The target is ClpS, the ATP-dependent Clp protease adapter protein, from Candidatus Pelagibacteraceae: MKKKLDIIEKIKDQKKNKKPTLYKIIILNDDFTTMEFVVKILIMFLNKSKRQAVSLMTKVHNEGSAVCGLYAMDIAITIQKKIHNYSRINLQPLKCIIK

The starting binder is a 124-residue nanobody: EVQLLESGGGEVQPGGSLRLSCAASGFILGYGAMSWYRQAPGKQREWVSTIRFGGGTEYAESVKGRFTISRDNAKNTLYLQMSSLRAEDTAVYYCARRPNMRANVYDESDYDVWGQGTLVTVKP

Modelled complex:
């Protein structure tokens, strides 16, 4: 009984103490990237449905930028690099930033 | 492989109507702005109408109230419904795409793909 309660408490403490710092991936508007390309990268790299991707693309178009996901820093950096590399290969100047 | 193909032009009497179609292939027409332009013999190409990504429509003053731009995203096709046609509407009509994220739709140089055109002749 006591040993089982100690294990449960350690599990609860670990869950309470594991609060990862999350960083925003933000897609920035530009004058040259196509709308279709923005939708594509949101689906391919940021795990959005088509409806979510169109909504976020519309926000980038209308407001200049949109927060498109929250990730741990190492994951955010990896996604940013993949997006930029894919965009460069496809001759799109799309930028995303991490905040 | 990105292409625009206009159709529906022809000869018409003054006061008549025509509907122009612009079939898009190789891209999704609904993602971006689309415009109609026209060029009469010996004149510069002029803007006629634009439909924005969000569906907003705009018209040159000379065609306002007579022409209606629309698109059918399921058919990937842009339309121009023309009514009350006049001799000065005689021109080759072009559709053009502007698929980028830029909000300003008025710069003709931002339109990257143009159709071959369809001739509209309004008899005197």
């Amino acid at each position: 009984m006591k040993k089982k309660l100690d294990i449960i408490e350690k599990i609860k403490d670990q869950k309470k103490n594991k609060k990862p710092t999350l960083y925003k991936i933000i897609i920035l508007n530009d004058d040259f990237t196509t709308m279709e390309f923005v939708v594509k990268i949101l689906i391919m790299f940021l795990n959005k449905s088509k409806r979510q991707a169109v909504s976020l693309m519309t926000k980038v178009h209308n407001e200049g930028s949109a927060v498109c996901g929250l990730y741990a820093m190492d994951i955010a950096i990896t996604i940013q690099k993949k997006i930029h590399n894919y965009s460069r290969i496809n001759l799109q100047p799309l930028k995303c930033i991490i905040k | 492989e990105v292409q625009l193909l206009e159709s529906g032009g022809g000869e018409v009497q003054p006061g008549g109507s025509l509907r122009l179609s612009c079939a898009a292939s190789g891209f999704i027409l609904g993602y971006g702005a689309m415009s109609w332009y026209r060029q009469a013999p010996g004149k510069q190409r002029e803007w006629v109408s634009t439909i924005r990504f969000g569906g907003g429509t705009e018209y040159a003053e000379s065609v306002k109230g007579r022409f209606t731009i629309s698109r059918d995203n399921a058919k990937n096709t842009l339309y121009l419904q023309m009514s009350s046609l006049r001799a000065e509407d005689t021109a080759v009509y072009y559709c053009a795409r502007r698929p980028n994220m830029r909000a300003n739709v008025y710069d003709e140089s931002d339109y990257d793909v143009w159709g071959q055109g369809t001739l509209v002749t309004v008899k005197p």

The site on ClpS combines a loop, N29 through T34, with the helical residues M35, E36, V38, V39, V54, M57, T58, V60 and H61. Much of the helical surface is hydrophobic, while D30, D31 and E36 carry negative charge. The nanobody meets it with I28 and Y31 in CDR1, F53 in CDR2, and P99 through R102 in CDR3. Numbering is sequential along each chain and follows no antibody scheme. All structures here are modelled, and their binding effects are computed rather than measured.

The starting design serves as the current lead, and the first candidate makes the change N100D. Binder N100 rests against target D31 and F32 and hydrogen bonds to the D31 backbone. The change is predicted to destabilize the complex severely, and no reliable binding pose emerges. Aspartate has nearly the shape of asparagine, but it cannot donate that hydrogen bond, and its charge is probably repelled by the acidic target loop.

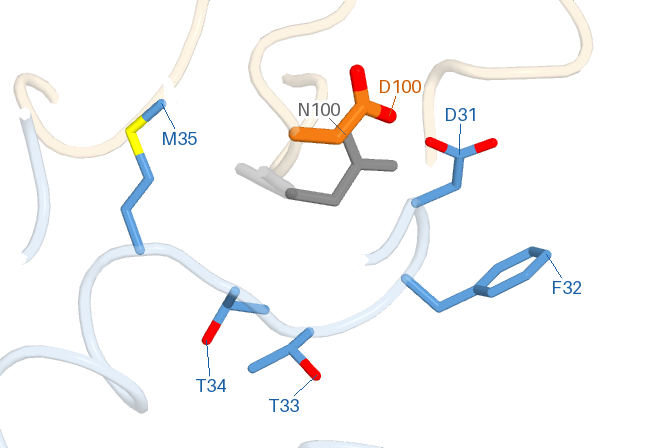
N100D laid onto the lead's pose near target D31 and F32, with the old side chain gray, the new one orange and target residues blue. The close-ups each come from a single predicted structure, whose polar contacts are dashed; the text counts only contacts that most of the models share.

Next comes F53W, at a CDR2 ring that lies against target M35, M57 and T58. This candidate is expected to be a much weaker binder. It cannot be placed on the target with confidence, perhaps because the larger indole does not fit where a phenyl ring does.

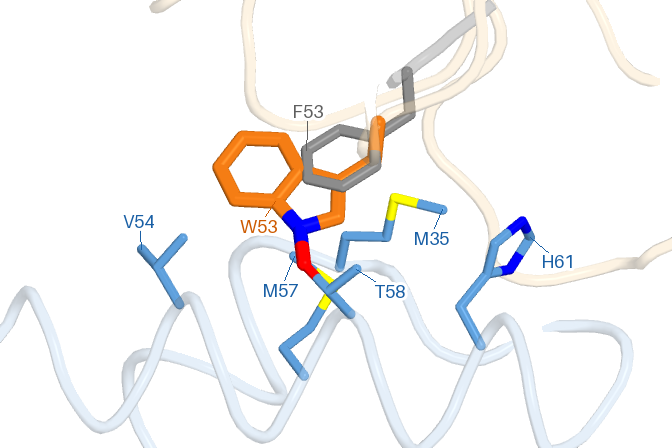
F53W beside target M35, M57 and T58.

Y31F and P99G are tried together. Binder Y31 touches target E36 and V54, while binder P99 sits on target T34 and forms a backbone hydrogen bond with M35. The pair underperforms badly in silico, leaving the pose uncertain. Glycine could loosen a loop that proline holds in shape, although this candidate alone cannot separate the two changes.

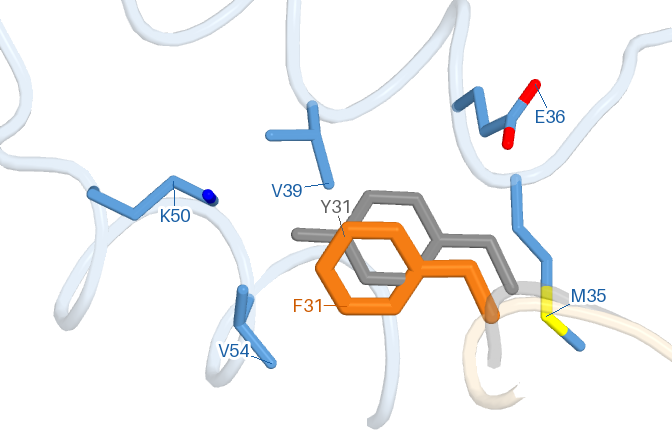
Y31F near target E36, V39 and V54.

P99V alters only the proline that meets target T34 and M35. It is predicted to be highly damaging, with no dependable interface to inspect. Valine keeps a small hydrophobic side chain but lacks the ring, which suggests that proline's restraint on the backbone matters here.

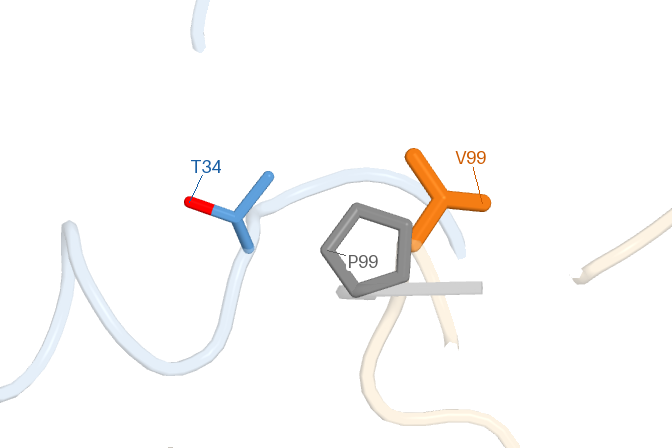
P99V next to target T34.

Further along CDR3, A103G removes the methyl group of an alanine that only grazes target H61. Binding is predicted to weaken sharply, and the nanobody finds no convincing pose. So slight a contact does not explain the loss; extra flexibility in the loop is one possibility.

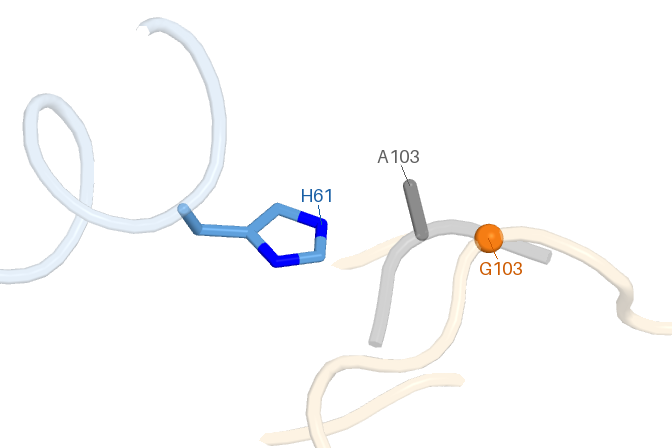
A103G next to target H61.

The following candidate combines A103G with I28T, changing both the alanine near target H61 and an isoleucine that leans on target E36. It is predicted to be far less stable in complex than the lead, and its placement is unresolved. Because A103G does comparable harm alone, little can be learned about the threonine.

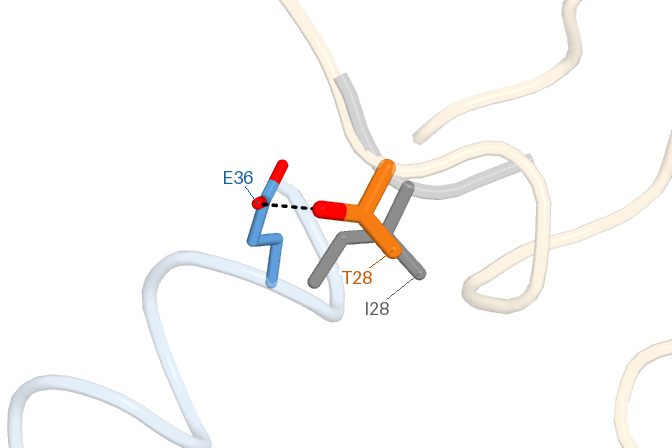
I28T beside target E36.

I28R puts a positive charge in place of that same isoleucine against target E36. The result is expected to bind much more weakly. A salt bridge might seem plausible, but there is no trustworthy pose to show one or to explain the loss. An opposite charge nearby is no guarantee of a favorable pairing.

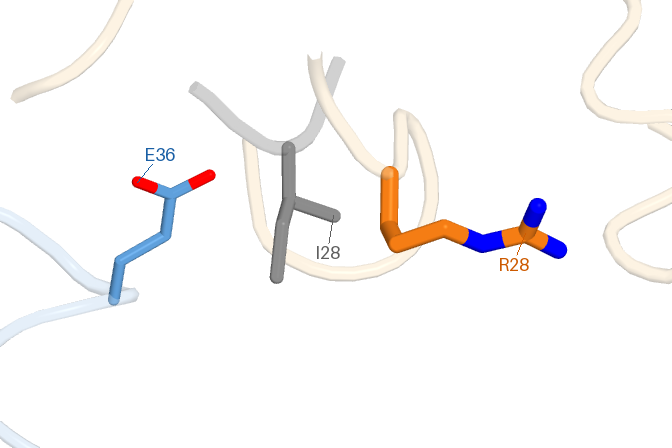
I28R beside target E36.

Y31F now appears alone, removing the hydroxyl from the ring that touches target E36 and V54. It is predicted to strengthen binding, and this candidate becomes the current lead. Binder F31 keeps both contacts and adds target V39, so a purely nonpolar ring probably suits this valine-lined patch better. The result also points to P99G as the harmful member of the earlier pair.

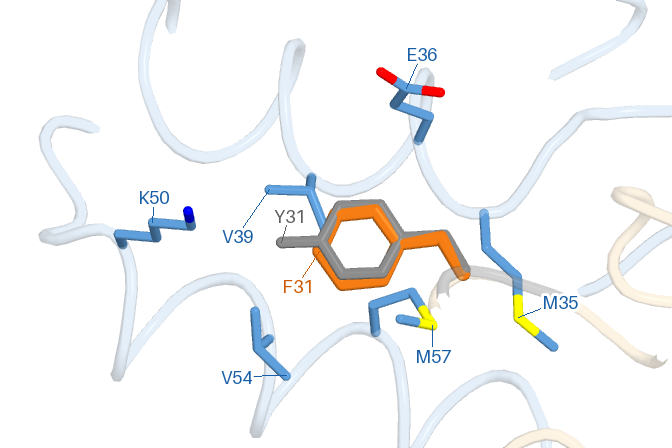
Y31F among target E36, V39 and V54.

On that background come R98N and N100K. Binder R98 has no persistent target contact, whereas N100 engages target D31 and F32. The candidate outperforms the lead in silico, and both changes are carried forward. K100 lies against target F32 and gives up the contacts with D31. Elsewhere, binder R97 gains a salt bridge to target E36, binder F53 reaches target H61, and binder M101 reaches target T34, while binder I28 slips away from E36. Lysine may suit the acidic loop, or replacing R98 may let CDR3 settle differently; neither change can take sole credit.

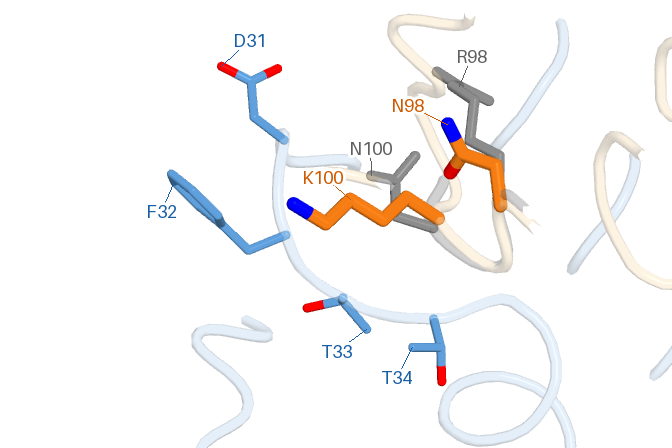
N100K and R98N with target D31 through T34.

P99H and R102K follow. The proline sits on target T34, and the arginine lies along target N29, D30 and D31, forming a salt bridge with D31. Together the changes are predicted to destabilize the complex greatly. The contacts hardly explain this: K102 keeps the arginine's interactions, and H99 keeps the proline's while adding a hydrogen bond to target E36. Binder M101 also gains target T33, though binder K100 loses target F32. Loss of proline's rigidity would fit the other results at position 99.

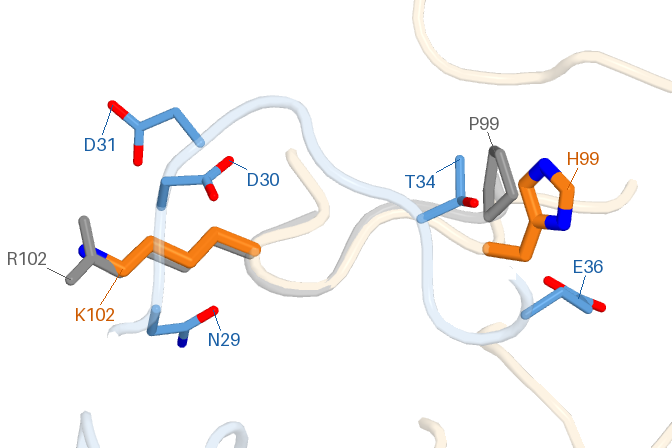
R102K and P99H with target N29, D30, D31, T34 and E36.

Another pair is I28Y with M101N. Binder I28 now just brushes target E36 and K50. Binder M101 is surrounded by target N29, T34, M35, V38, M57, V60 and H61, and its backbone hydrogen bonds to that of T33. The combination is predicted to be very damaging, and no credible pose results. A short polar amide in this largely hydrophobic pocket is the likelier cause, though it is not tested alone.

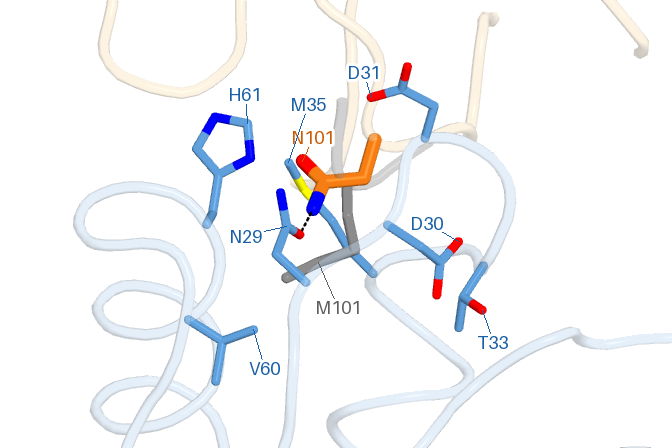
M101N among target N29, T33, M35, V60 and H61.

G32L and K100L introduce two leucines, replacing a binder glycine that skims target M35 and the lysine on target F32. This candidate falls far below the lead in silico, with no clear way of docking. Leucine may crowd the space at binder position 32, or it may be a poor partner for the polar loop beside position 100.

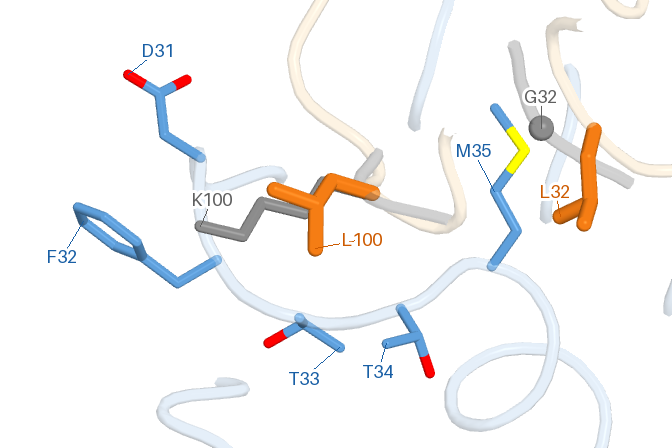
K100L and G32L with target D31 through M35.

I28F and F31W enlarge two CDR1 side chains. The isoleucine lies at the fringe of target E36 and K50, and the phenylalanine contacts target E36 and V54. The pair is predicted to be tolerated, with essentially no change in binding, so the lead stays. F28 makes no lasting contact, while W31 touches target E36, V39, K50 and V54. There appears to be room for a larger ring, but touching more residues need not bring a gain.

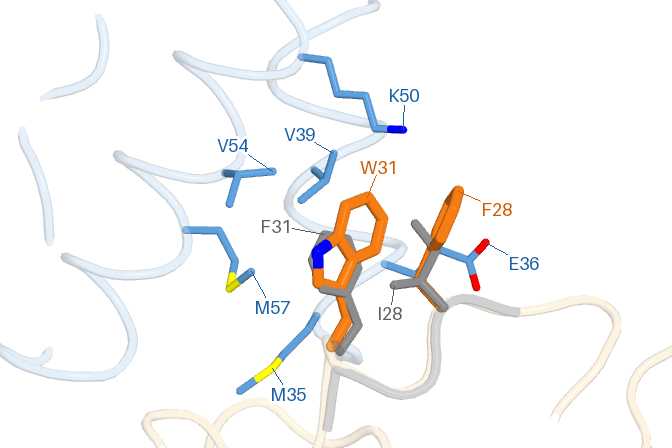
F31W and I28F near target E36, V39, K50 and V54.

M101V shortens the methionine that extends into the pocket lined by target M35, V38, M57 and V60. It is predicted to weaken binding substantially. Valine retains the backbone bond to target T33 and most neighbors, but loses target V38 and M57; a new contact between binder F31 and target V39 does not compensate. The pocket seems to need reach as well as hydrophobicity.

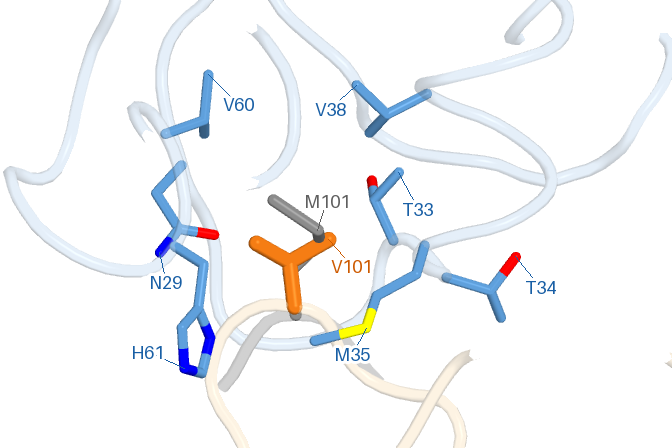
M101V among target T33, M35, V38, V60 and H61.

K100D reverses the charge of the residue resting on target F32. A much weaker binder is expected, and its pose cannot be established. Aspartate has now fared poorly in place of both asparagine and lysine, supporting the idea of repulsion from target D30 and D31.

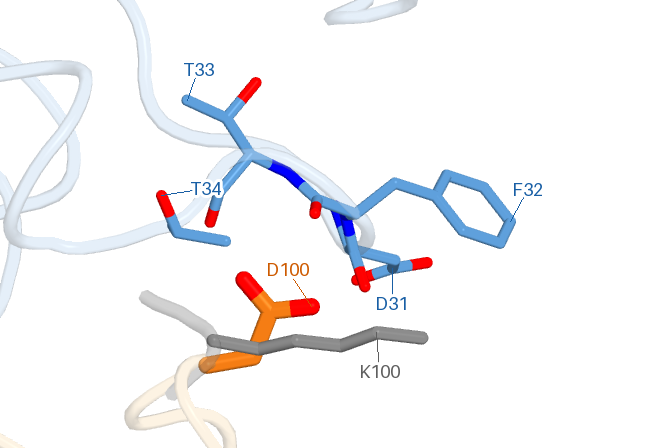
K100D laid onto the lead's pose near target D31 and F32.

K100N restores the asparagine beside target F32, while M101W puts an indole in place of the methionine that reaches target V38 and M57. The complex is predicted to be strongly destabilized, with no well-defined arrangement. Since earlier leads accommodate asparagine, suspicion falls on tryptophan, which may be too broad and rigid for the pocket.

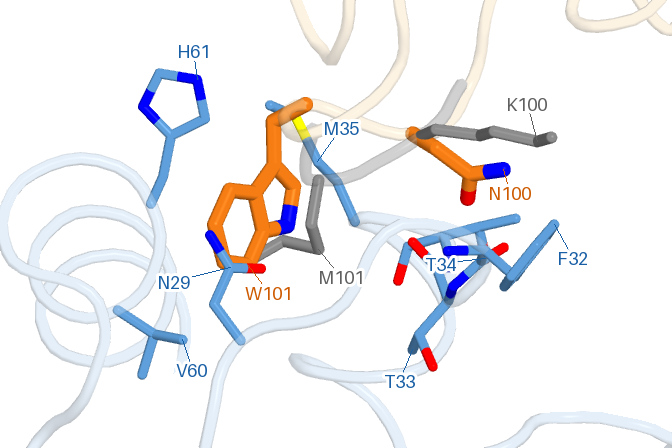
M101W and K100N laid onto the lead's pose near target F32, M35, V60 and H61.

I28F is now paired with N104R. Binder I28 has only glancing contact with target E36 and K50, and binder N104 has no consistent partner on the target. The combination is predicted to be advantageous and becomes the current lead. Neither new side chain holds a steady target contact, but binder F31 gains target M35, V39 and M57, while binder R97 loses its salt bridge to target E36. The benefit may be indirect, through better seating of CDR1 or added positive charge facing an acidic site, and it cannot be assigned to either change alone.

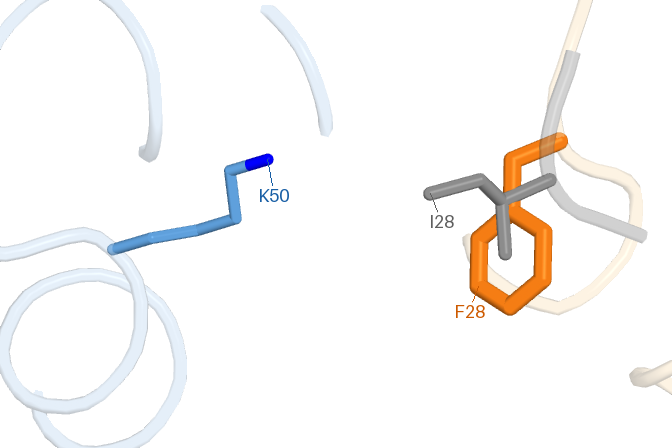
I28F with target K50.

F31R replaces the ring that now nestles among target M35, E36, V39, V54 and M57. The candidate underperforms by a wide margin in silico. R31 still touches target M35 and forms a salt bridge with E36, but it loses the other three contacts and approaches the positive charge of target K50. The new ion pair apparently cannot repay the lost hydrophobic packing and the added repulsion.

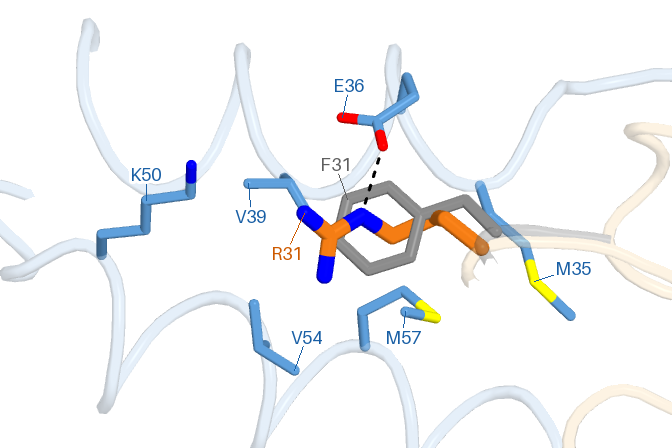
F31R among target M35, E36, V39, K50, V54 and M57.

The best design of the series carries I28F, Y31F, R98N, N100K and N104R. Its interface is modelled with confidence, and it is expected to be a far stronger binder than the start: EVQLLESGGGEVQPGGSLRLSCAASGFFLGFGAMSWYRQAPGKQREWVSTIRFGGGTEYAESVKGRFTISRDNAKNTLYLQMSSLRAEDTAVYYCARNPKMRARVYDESDYDVWGQGTLVTVKP

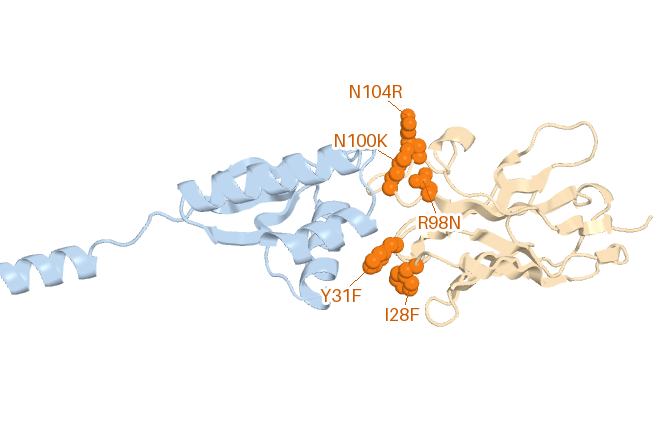
The whole final complex, with the target pale blue, the binder pale orange and side chains that differ from the start as orange spheres.

Against ClpS, the predictions favor a binder that covers the hydrophobic helical surface and complements the acidic loop. On the helices, that means a long, flexible, nonpolar methionine at binder position 101, flanked by phenylalanines at 31 and 53. Along the loop, P99 and M101 make backbone hydrogen bonds to target M35 and T33, K100 rests on target F32, and R102 pairs with target D31. Binder F28, N98 and R104 lack steady target contacts and are supported only as members of paired changes.

The predictions argue against negative charge at binder position 100, against replacing proline at 99, and against glycine at 103. They also disfavor tryptophan at 53, arginine at 28 or 31, and a shorter side chain at 101, where polar or bulky ones look risky too. Where a salt bridge to target E36 would cost hydrophobic packing, they favor keeping the packing.